Substitutions in a nanobody designed against ribosomal protein mL53

The target was large ribosomal subunit protein mL53 from Lipomycetaceae: MMTKYFTSAIVRFDPLSQRKTARIFLARIPPTTRNLIKIRTEFLGKSSTDKPLISVTFRDGKTIDIDPSKESIGDVIERLDRHSRALHLQEQMNS

The starting nanobody, numbered sequentially along its chain, was: EVQLLESGGGLVQPGGSLRLSCAASGFSISDYDMSWVRQAPGKGPEWVSGIMYDIGIPYYARSVEGRFTISRDNSKNTLYLQMNSLRAEDTAVYYCAKISGDPYSDDPMHIDHRGQGTLVTVSS

Computed backbone of the complex, before any changes:
Amino acid sequence: MMTKYFTSAIVRFDPLSQRKTARIFLARIPPTTRNLIKIRTEFLGKSSTDKPLISVTFRDGKTIDIDPSKESIGDVIERLDRHSRALHLQEQMNS
Amino acid sequence: EVQLLESGGGLVQPGGSLRLSCAASGFSISDYDMSWVRQAPGKGPEWVSGIMYDIGIPYYARSVEGRFTISRDNSKNTLYLQMNSLRAEDTAVYYCAKISGDPYSDDPMHIDHRGQGTLVTVSS
């Protein structure tokens, strides 16, 4: 998972849930970038309006919202990496 | 033998602060997800906060987000909960809990042990 271009992440999940997509997403953030990303992790409470969420904001201000209860970690990484690859190409052109 | 001993509770005014401690023995807190659970009078248990053992990332109930901070000191085998901006709704017995299970398998996660609790009273 390419995390270089993440600026913030909001993760809402149930830690006792069988689906581990949100937990694995957090574990895939390297220690070297973890302090550079503003990470906010919420317990999924009893509120009927709250849903599981992975929300990543990138350096260009774009935000991608994903429902980790409906997507595998592989699908989540592919969606995020697609935008990271676009930003990486742009950075190389500007260097 | 696994033991969890909570301390630091007390009576505090709304807007005040408290720091709870949980001294663990019989296991290393670096090997298990640890959490705080509270139970208000006449209500069921409510998850407050937890910390993931392997990556050290905390998580919070929405009701305490921005006000409470979970931390740990692995060298002292102690879990902490810093509670700021306390409200009457935060009045409860606070329990430290050890969570067992493999977070990266299909096995369920569950509370393995919890302590006797420490009482926090926020009087208006």
């Amino acid at each position: 998972m390419m995390t270089k271009y993440f600026t913030s992440a909001i993760v809402r999940f149930d830690p006792l849930s069988q689906r581990k997509t949100a937990r694995i997403f957090l574990a895939r953030i390297p220690p070297t970038t973890r302090n550079l990303i503003k990470i906010r992790t919420e317990f999924l409470g009893k509120s009927s309006t709250d849903k599981p969420l992975i929300s990543v904001t990138f350096r260009d201000g774009k935000t991608i919202d994903i429902d980790p209860s409906k997507e595998s970690i592989g699908d989540v990484i592919e969606r995020l990496d697609r935008h990271s690859r676009a930003l990486h190409l742009q950075e190389q052109m500007n260097s | 033998e696994v033991q969890l001993l909570e301390s630091g509770g007390g009576l505090v005014q709304p807007g005040g602060s408290l720091r709870l401690s949980c001294a663990a023995s019989g296991f290393s807190i670096s090997d298990y997800d640890m959490s705080w659970v509270r139970q208000a009078p006449g209500k069921g248990p409510e998850w407050v906060s937890g910390i993931m053992y392997d990556i050290g990332i905390p998580y919070y109930a929405r009701s305490v987000e921005g006000r409470f901070t979970i931390s740990r000191d692995n060298s002292k085998n102690t879990l902490y909960l810093q509670m700021n901006s306390l409200r009457a709704e935060d009045t409860a017995v606070y329990y430290c809990a050890k969570i067992s299970g493999d977070p990266y398998s299909d096995d369920p996660m569950h509370i393995d042990h919890r302590g006797q609790g420490t009482l926090v009273t926020v009087s208006s």

All structures and changes in binding were predicted by computation, and none was confirmed by measurement.

The first design carried M109R in CDR3, where the methionine lay against target L16. The variant was predicted to bind more strongly than the starting nanobody, and R109 was kept. The arginine preserved the L16 contact, probably through its long aliphatic stem. It also brought a positive charge near target R23, and binder S105 lost a backbone hydrogen bond to target K20, so the contacts did not explain the gain.

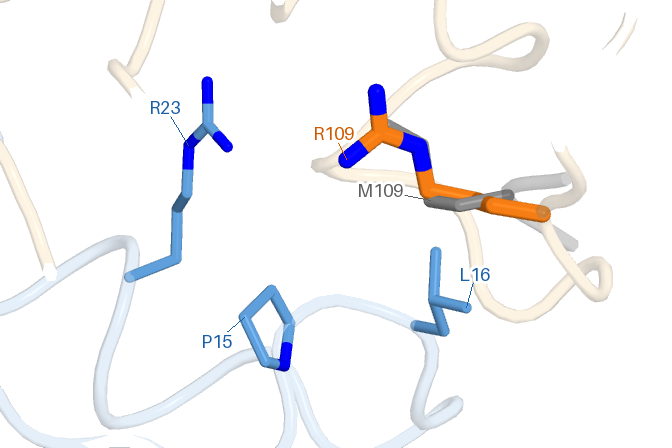
M109R, with the old side chain in gray, the new one in orange and target P15, L16 and R23 in blue. In every panel, a dashed line is a polar contact in that particular model; the text follows the consensus of the predictions, so the two can differ.

R109D reversed the charge of that arginine beside target L16 and R23. The predicted effect on binding was strongly negative, and R109 stayed. The complex could not be modelled reliably. Aspartate might have complemented R23 in charge, but was perhaps too short and polar to cover L16.

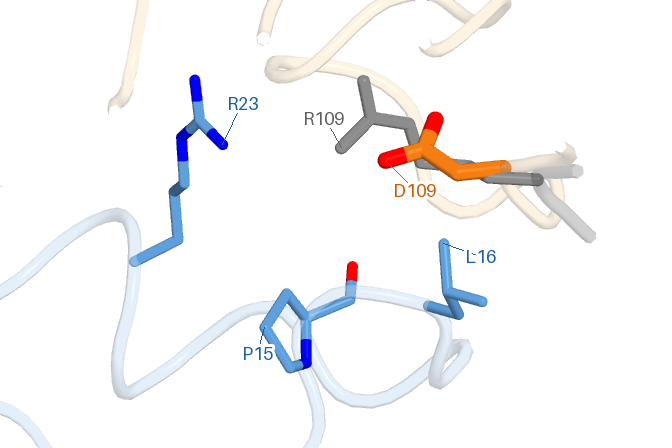
R109D laid onto the earlier design's pose, with target P15, L16 and R23.

P108E replaced a CDR3 proline that had no consistent contact with the target. It made little difference to predicted binding and was not adopted. The glutamate only grazed target Q18, while binder R109 gained a hydrogen bond to the backbone of target P15. Position 108 was probably too peripheral to matter much.

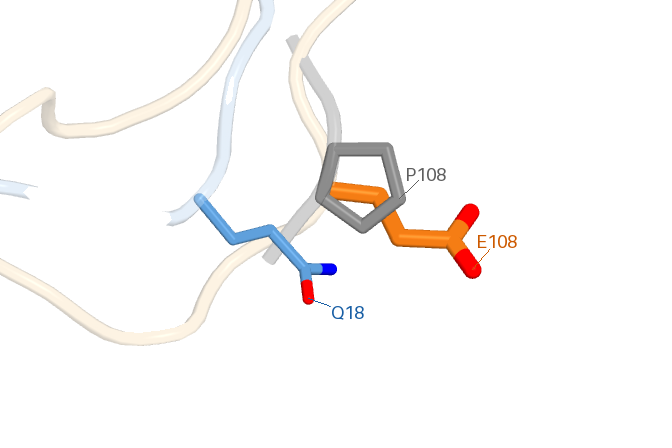
P108E with target Q18.

P103E altered another CDR3 proline, which rested against target R23. With this substitution, binding was expected to weaken sharply, and the proline was retained. No dependable binding mode emerged. The rigid ring may have shaped the loop in a way that a flexible glutamate could not, despite its complementary charge.

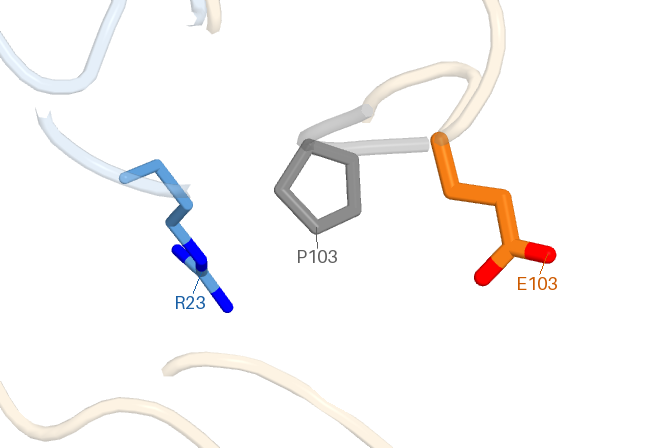
P103E laid onto the earlier design's pose, with target R23.

In CDR2, D54T replaced an aspartate that formed a salt bridge with target R23. Relative to the best design so far, computed affinity was greatly lowered, and D54 was kept. The variant could not be placed on the target with confidence, plausibly because neutral threonine could not sustain the charge pairing.

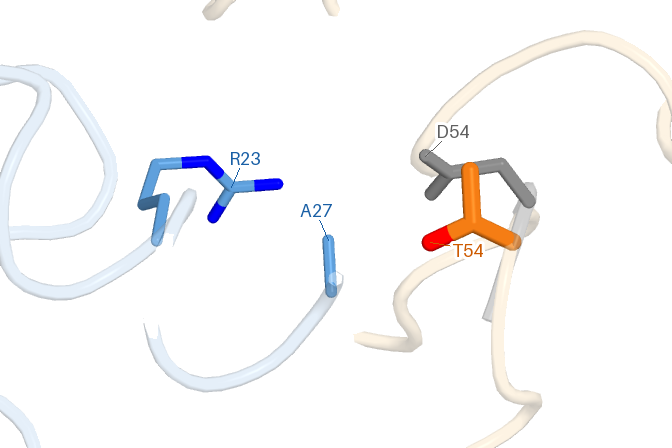
D54T with target R23 and A27.

I55W changed the adjacent CDR2 residue, which contacted target L26 and A27 and made a backbone hydrogen bond to target R34. This design fell far below the best design so far in predicted binding and was dropped. Tryptophan touched only R34, without the hydrogen bond, and binder Y104 lost contact with target A27. The indole was probably too bulky to sit against this helical surface.

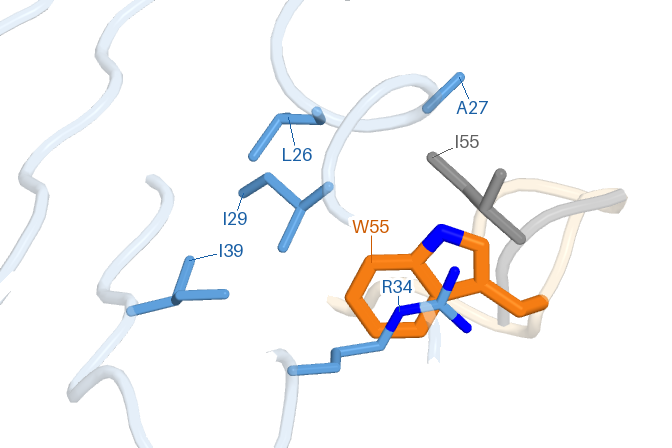
I55W with target L26, A27, I29, R34 and I39.

M52F exchanged a CDR2 methionine lying among target F13, R23 and L26. The variant was predicted to bind much less strongly than the best design so far, so M52 remained. Phenylalanine kept those neighbours and also reached target T41. The contacts alone did not account for the loss, although a rigid ring may have fitted less well than a flexible chain.

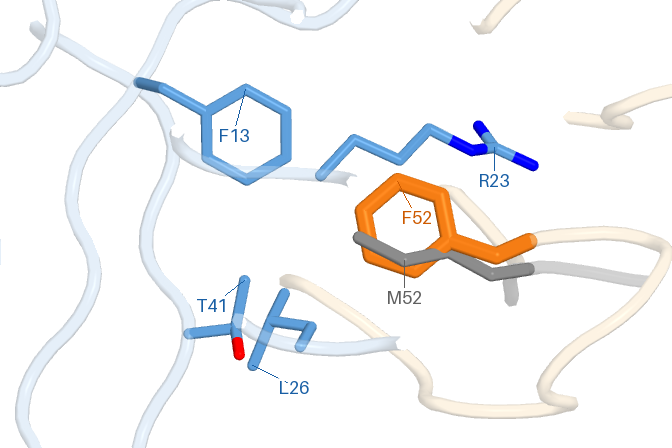
M52F with target F13, R23, L26 and T41.

Y59Q replaced a CDR2 tyrosine that lay against target P15, T41 and F43. The computed outlook for binding was positive, and M109R/Y59Q became the best design so far. Glutamine hydrogen-bonded to the backbone of target F13 and E42 and fitted against both, as well as T41 and F43. Binder W47 and R62 gained contacts with target P15 and E42, respectively, and binder R109 hydrogen-bonded to the P15 backbone. An amide can both donate and accept hydrogen bonds, which likely suited the backbone of these target strands.

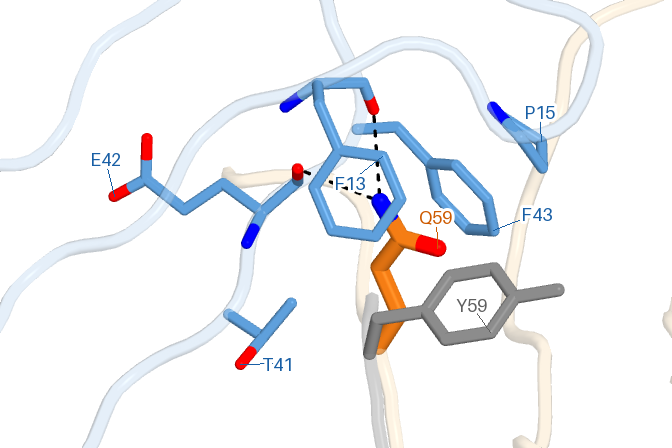
Y59Q with target F13, P15, T41, E42 and F43.

D107G removed a CDR3 side chain that made no lasting contact with the target. It helped predicted binding and was carried forward, giving M109R/Y59Q/D107G. Glycine only brushed target K20. Binder R62 gained contact with target R12, while binder D106 lost a salt bridge to K20. These changes offered no clear explanation, but glycine may have let the loop adopt a more favorable shape.

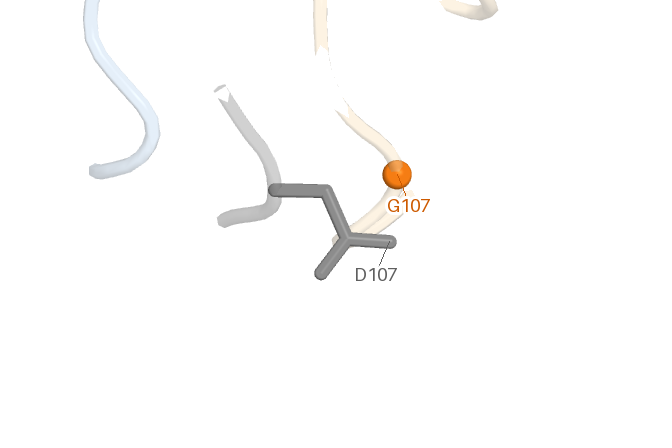
D107G, with no target residue close enough to be drawn.

G50I added a branched side chain at a CDR2 position in marginal contact with target F43. Binding was expected to weaken greatly, and the glycine was retained. Isoleucine contacted target P15 and F43, and binder I57 and A61 reached target I39 and F43, respectively. However, binder M52 lost target L26, backbone hydrogen bonds from binder I55 to target R34 and binder Y60 to target T41 disappeared, and binder R62 approached the like-charged target R40. The added bulk probably shifted the nanobody on the target.

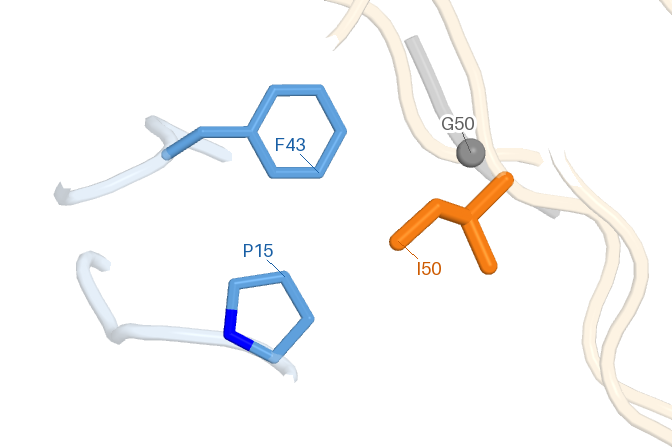
G50I with target P15 and F43.

D54I put a hydrophobic residue in place of the CDR2 aspartate paired with target R23. Predicted affinity was far lower than for the best design so far, and the substitution was discarded. As with threonine, no reliable complex was obtained, which suggested that the negative charge was the important feature.

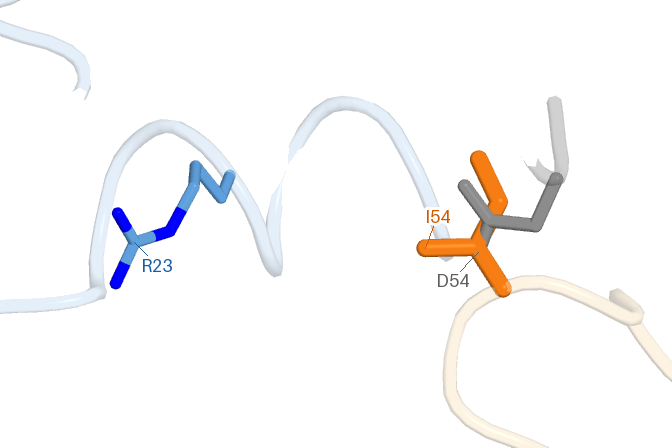
D54I with target R23.

P103E was then applied to M109R/Y59Q/D107G, in which the proline still rested on target R23. This design greatly underperformed the best design so far in modelled binding and was not kept. Glutamate maintained the R23 contact and made a backbone hydrogen bond to target R19, and binder R109 gained one to target L16. Binder Y104, however, lost its hydrogen bond to R23, and binder R62 lost packing against target R12 and E42. Proline may therefore have helped to position its neighbours.

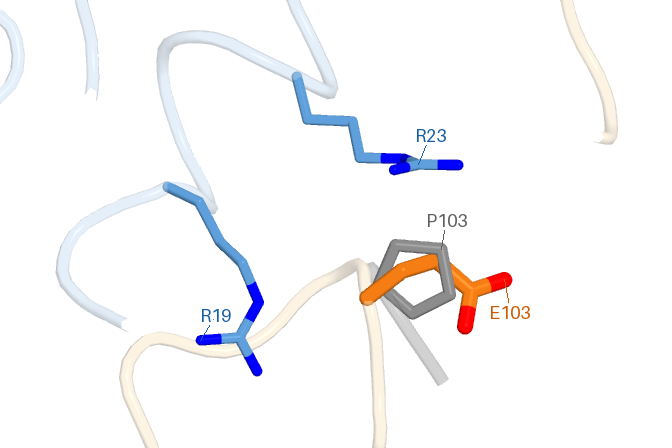
P103E with target R19 and R23.

I55Y replaced the CDR2 isoleucine that touched target L26 and A27 and had a backbone hydrogen bond to R34. The variant was computed to bind much more weakly, and I55 stayed. Tyrosine contacted target A27, P31 and R34 but lost L26 and the hydrogen bond. New interactions of binder Y104 and D106 with target K20 evidently did not compensate. Like tryptophan, tyrosine seemed too large for the site.

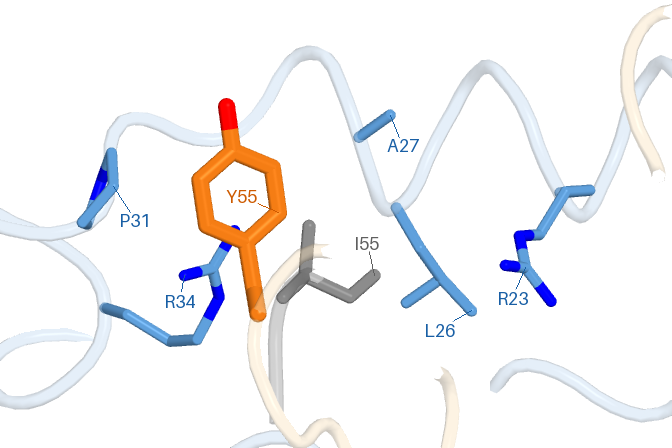
I55Y with target R23, L26, A27, P31 and R34.

I57L moved the branch point of a CDR2 side chain lying against target L26 and R34. The predicted effect on binding was roughly neutral, and I57 was retained. Leucine kept both contacts, and binder M52 additionally reached target T41. The site appeared to accept either aliphatic shape.

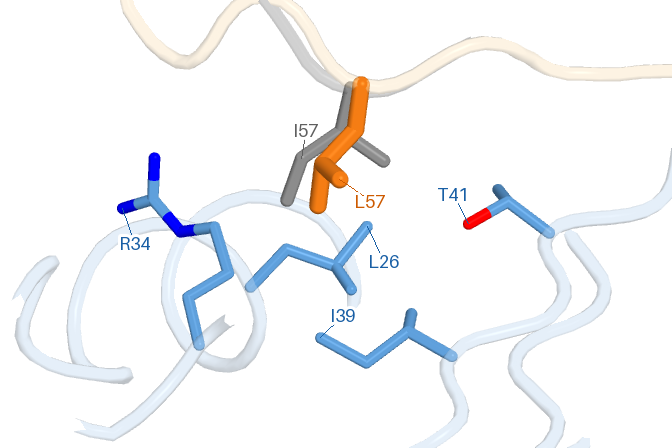
I57L with target L26, R34, I39 and T41.

Q59Y restored the original tyrosine in place of the glutamine that contacted target F13, T41, E42 and F43. It severely hurt predicted binding, so Q59 was kept. The ring lay against target F13, P15, T41 and F43 but lacked the hydrogen bonds to the F13 and E42 backbone, supporting the inference that these bonds gave glutamine its advantage.

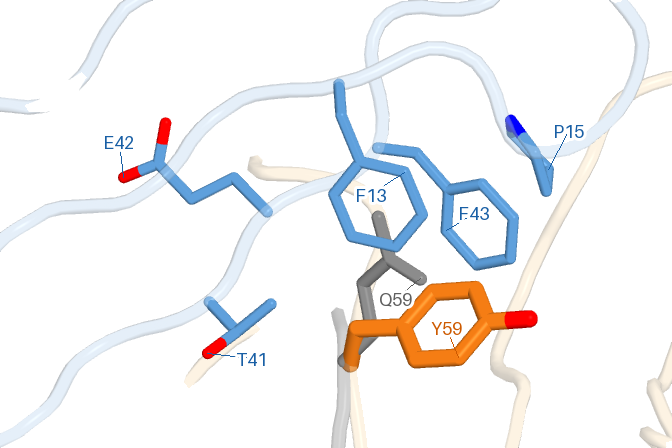
Q59Y with target F13, P15, T41, E42 and F43.

In CDR1, D33T replaced the other aspartate that formed a salt bridge with target R23. With threonine there, binding was expected to weaken markedly, and D33 remained. The bound arrangement was uncertain, suggesting that binder D54 alone was not enough to anchor R23.

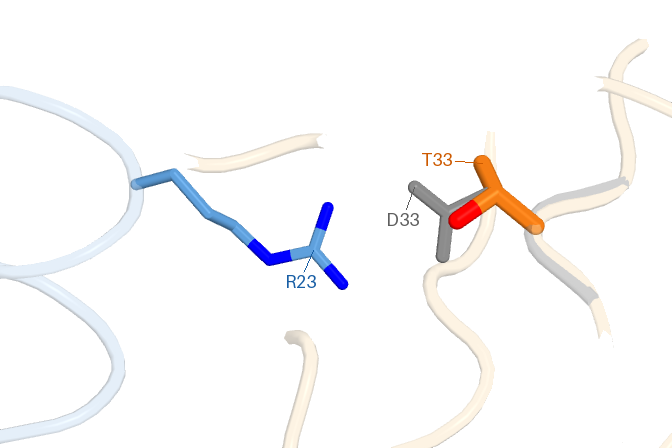
D33T laid onto the earlier design's pose, with target R23.

The best design overall, Y59Q/D107G/M109R, had a confidently modelled interface and was predicted to bind far better than the starting nanobody. Its sequence was: EVQLLESGGGLVQPGGSLRLSCAASGFSISDYDMSWVRQAPGKGPEWVSGIMYDIGIPQYARSVEGRFTISRDNSKNTLYLQMNSLRAEDTAVYYCAKISGDPYSDGPRHIDHRGQGTLVTVSS

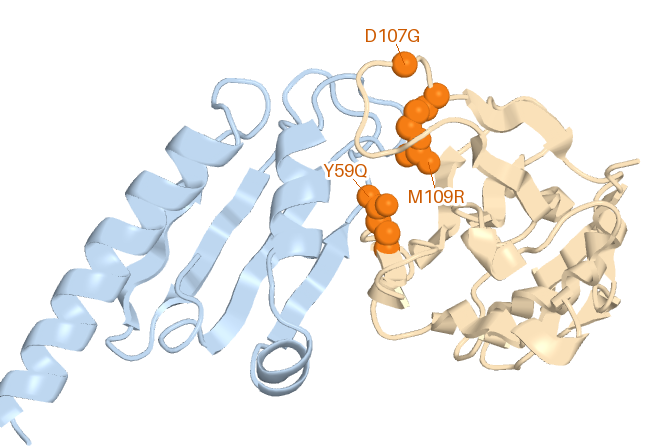
The final complex, with the target in pale blue, the binder in pale orange and the side chains that differ from the start as orange spheres.

Taken together, the predictions favored a binder that surrounded target R23 with aspartates at 33 and 54 and a proline at 103. Around target L26, they favored flexible methionine at 52, isoleucine at 55, and isoleucine or leucine at 57. Along the target strands, they preferred a hydrogen-bonding glutamine at 59. In CDR3, arginine at 109 fared best beside target L16, and glycine was preferred to aspartate at 107. Binder W47, Y60, R62 and Y104 also supplied packing, backbone pairing, salt bridges or hydrogen bonds, but were not varied. The predictions disfavored neutral residues at 33 or 54, aromatic rings at 52 or 55, added bulk at 50, and acidic residues at 103 or 109, even where such substitutions created new contacts.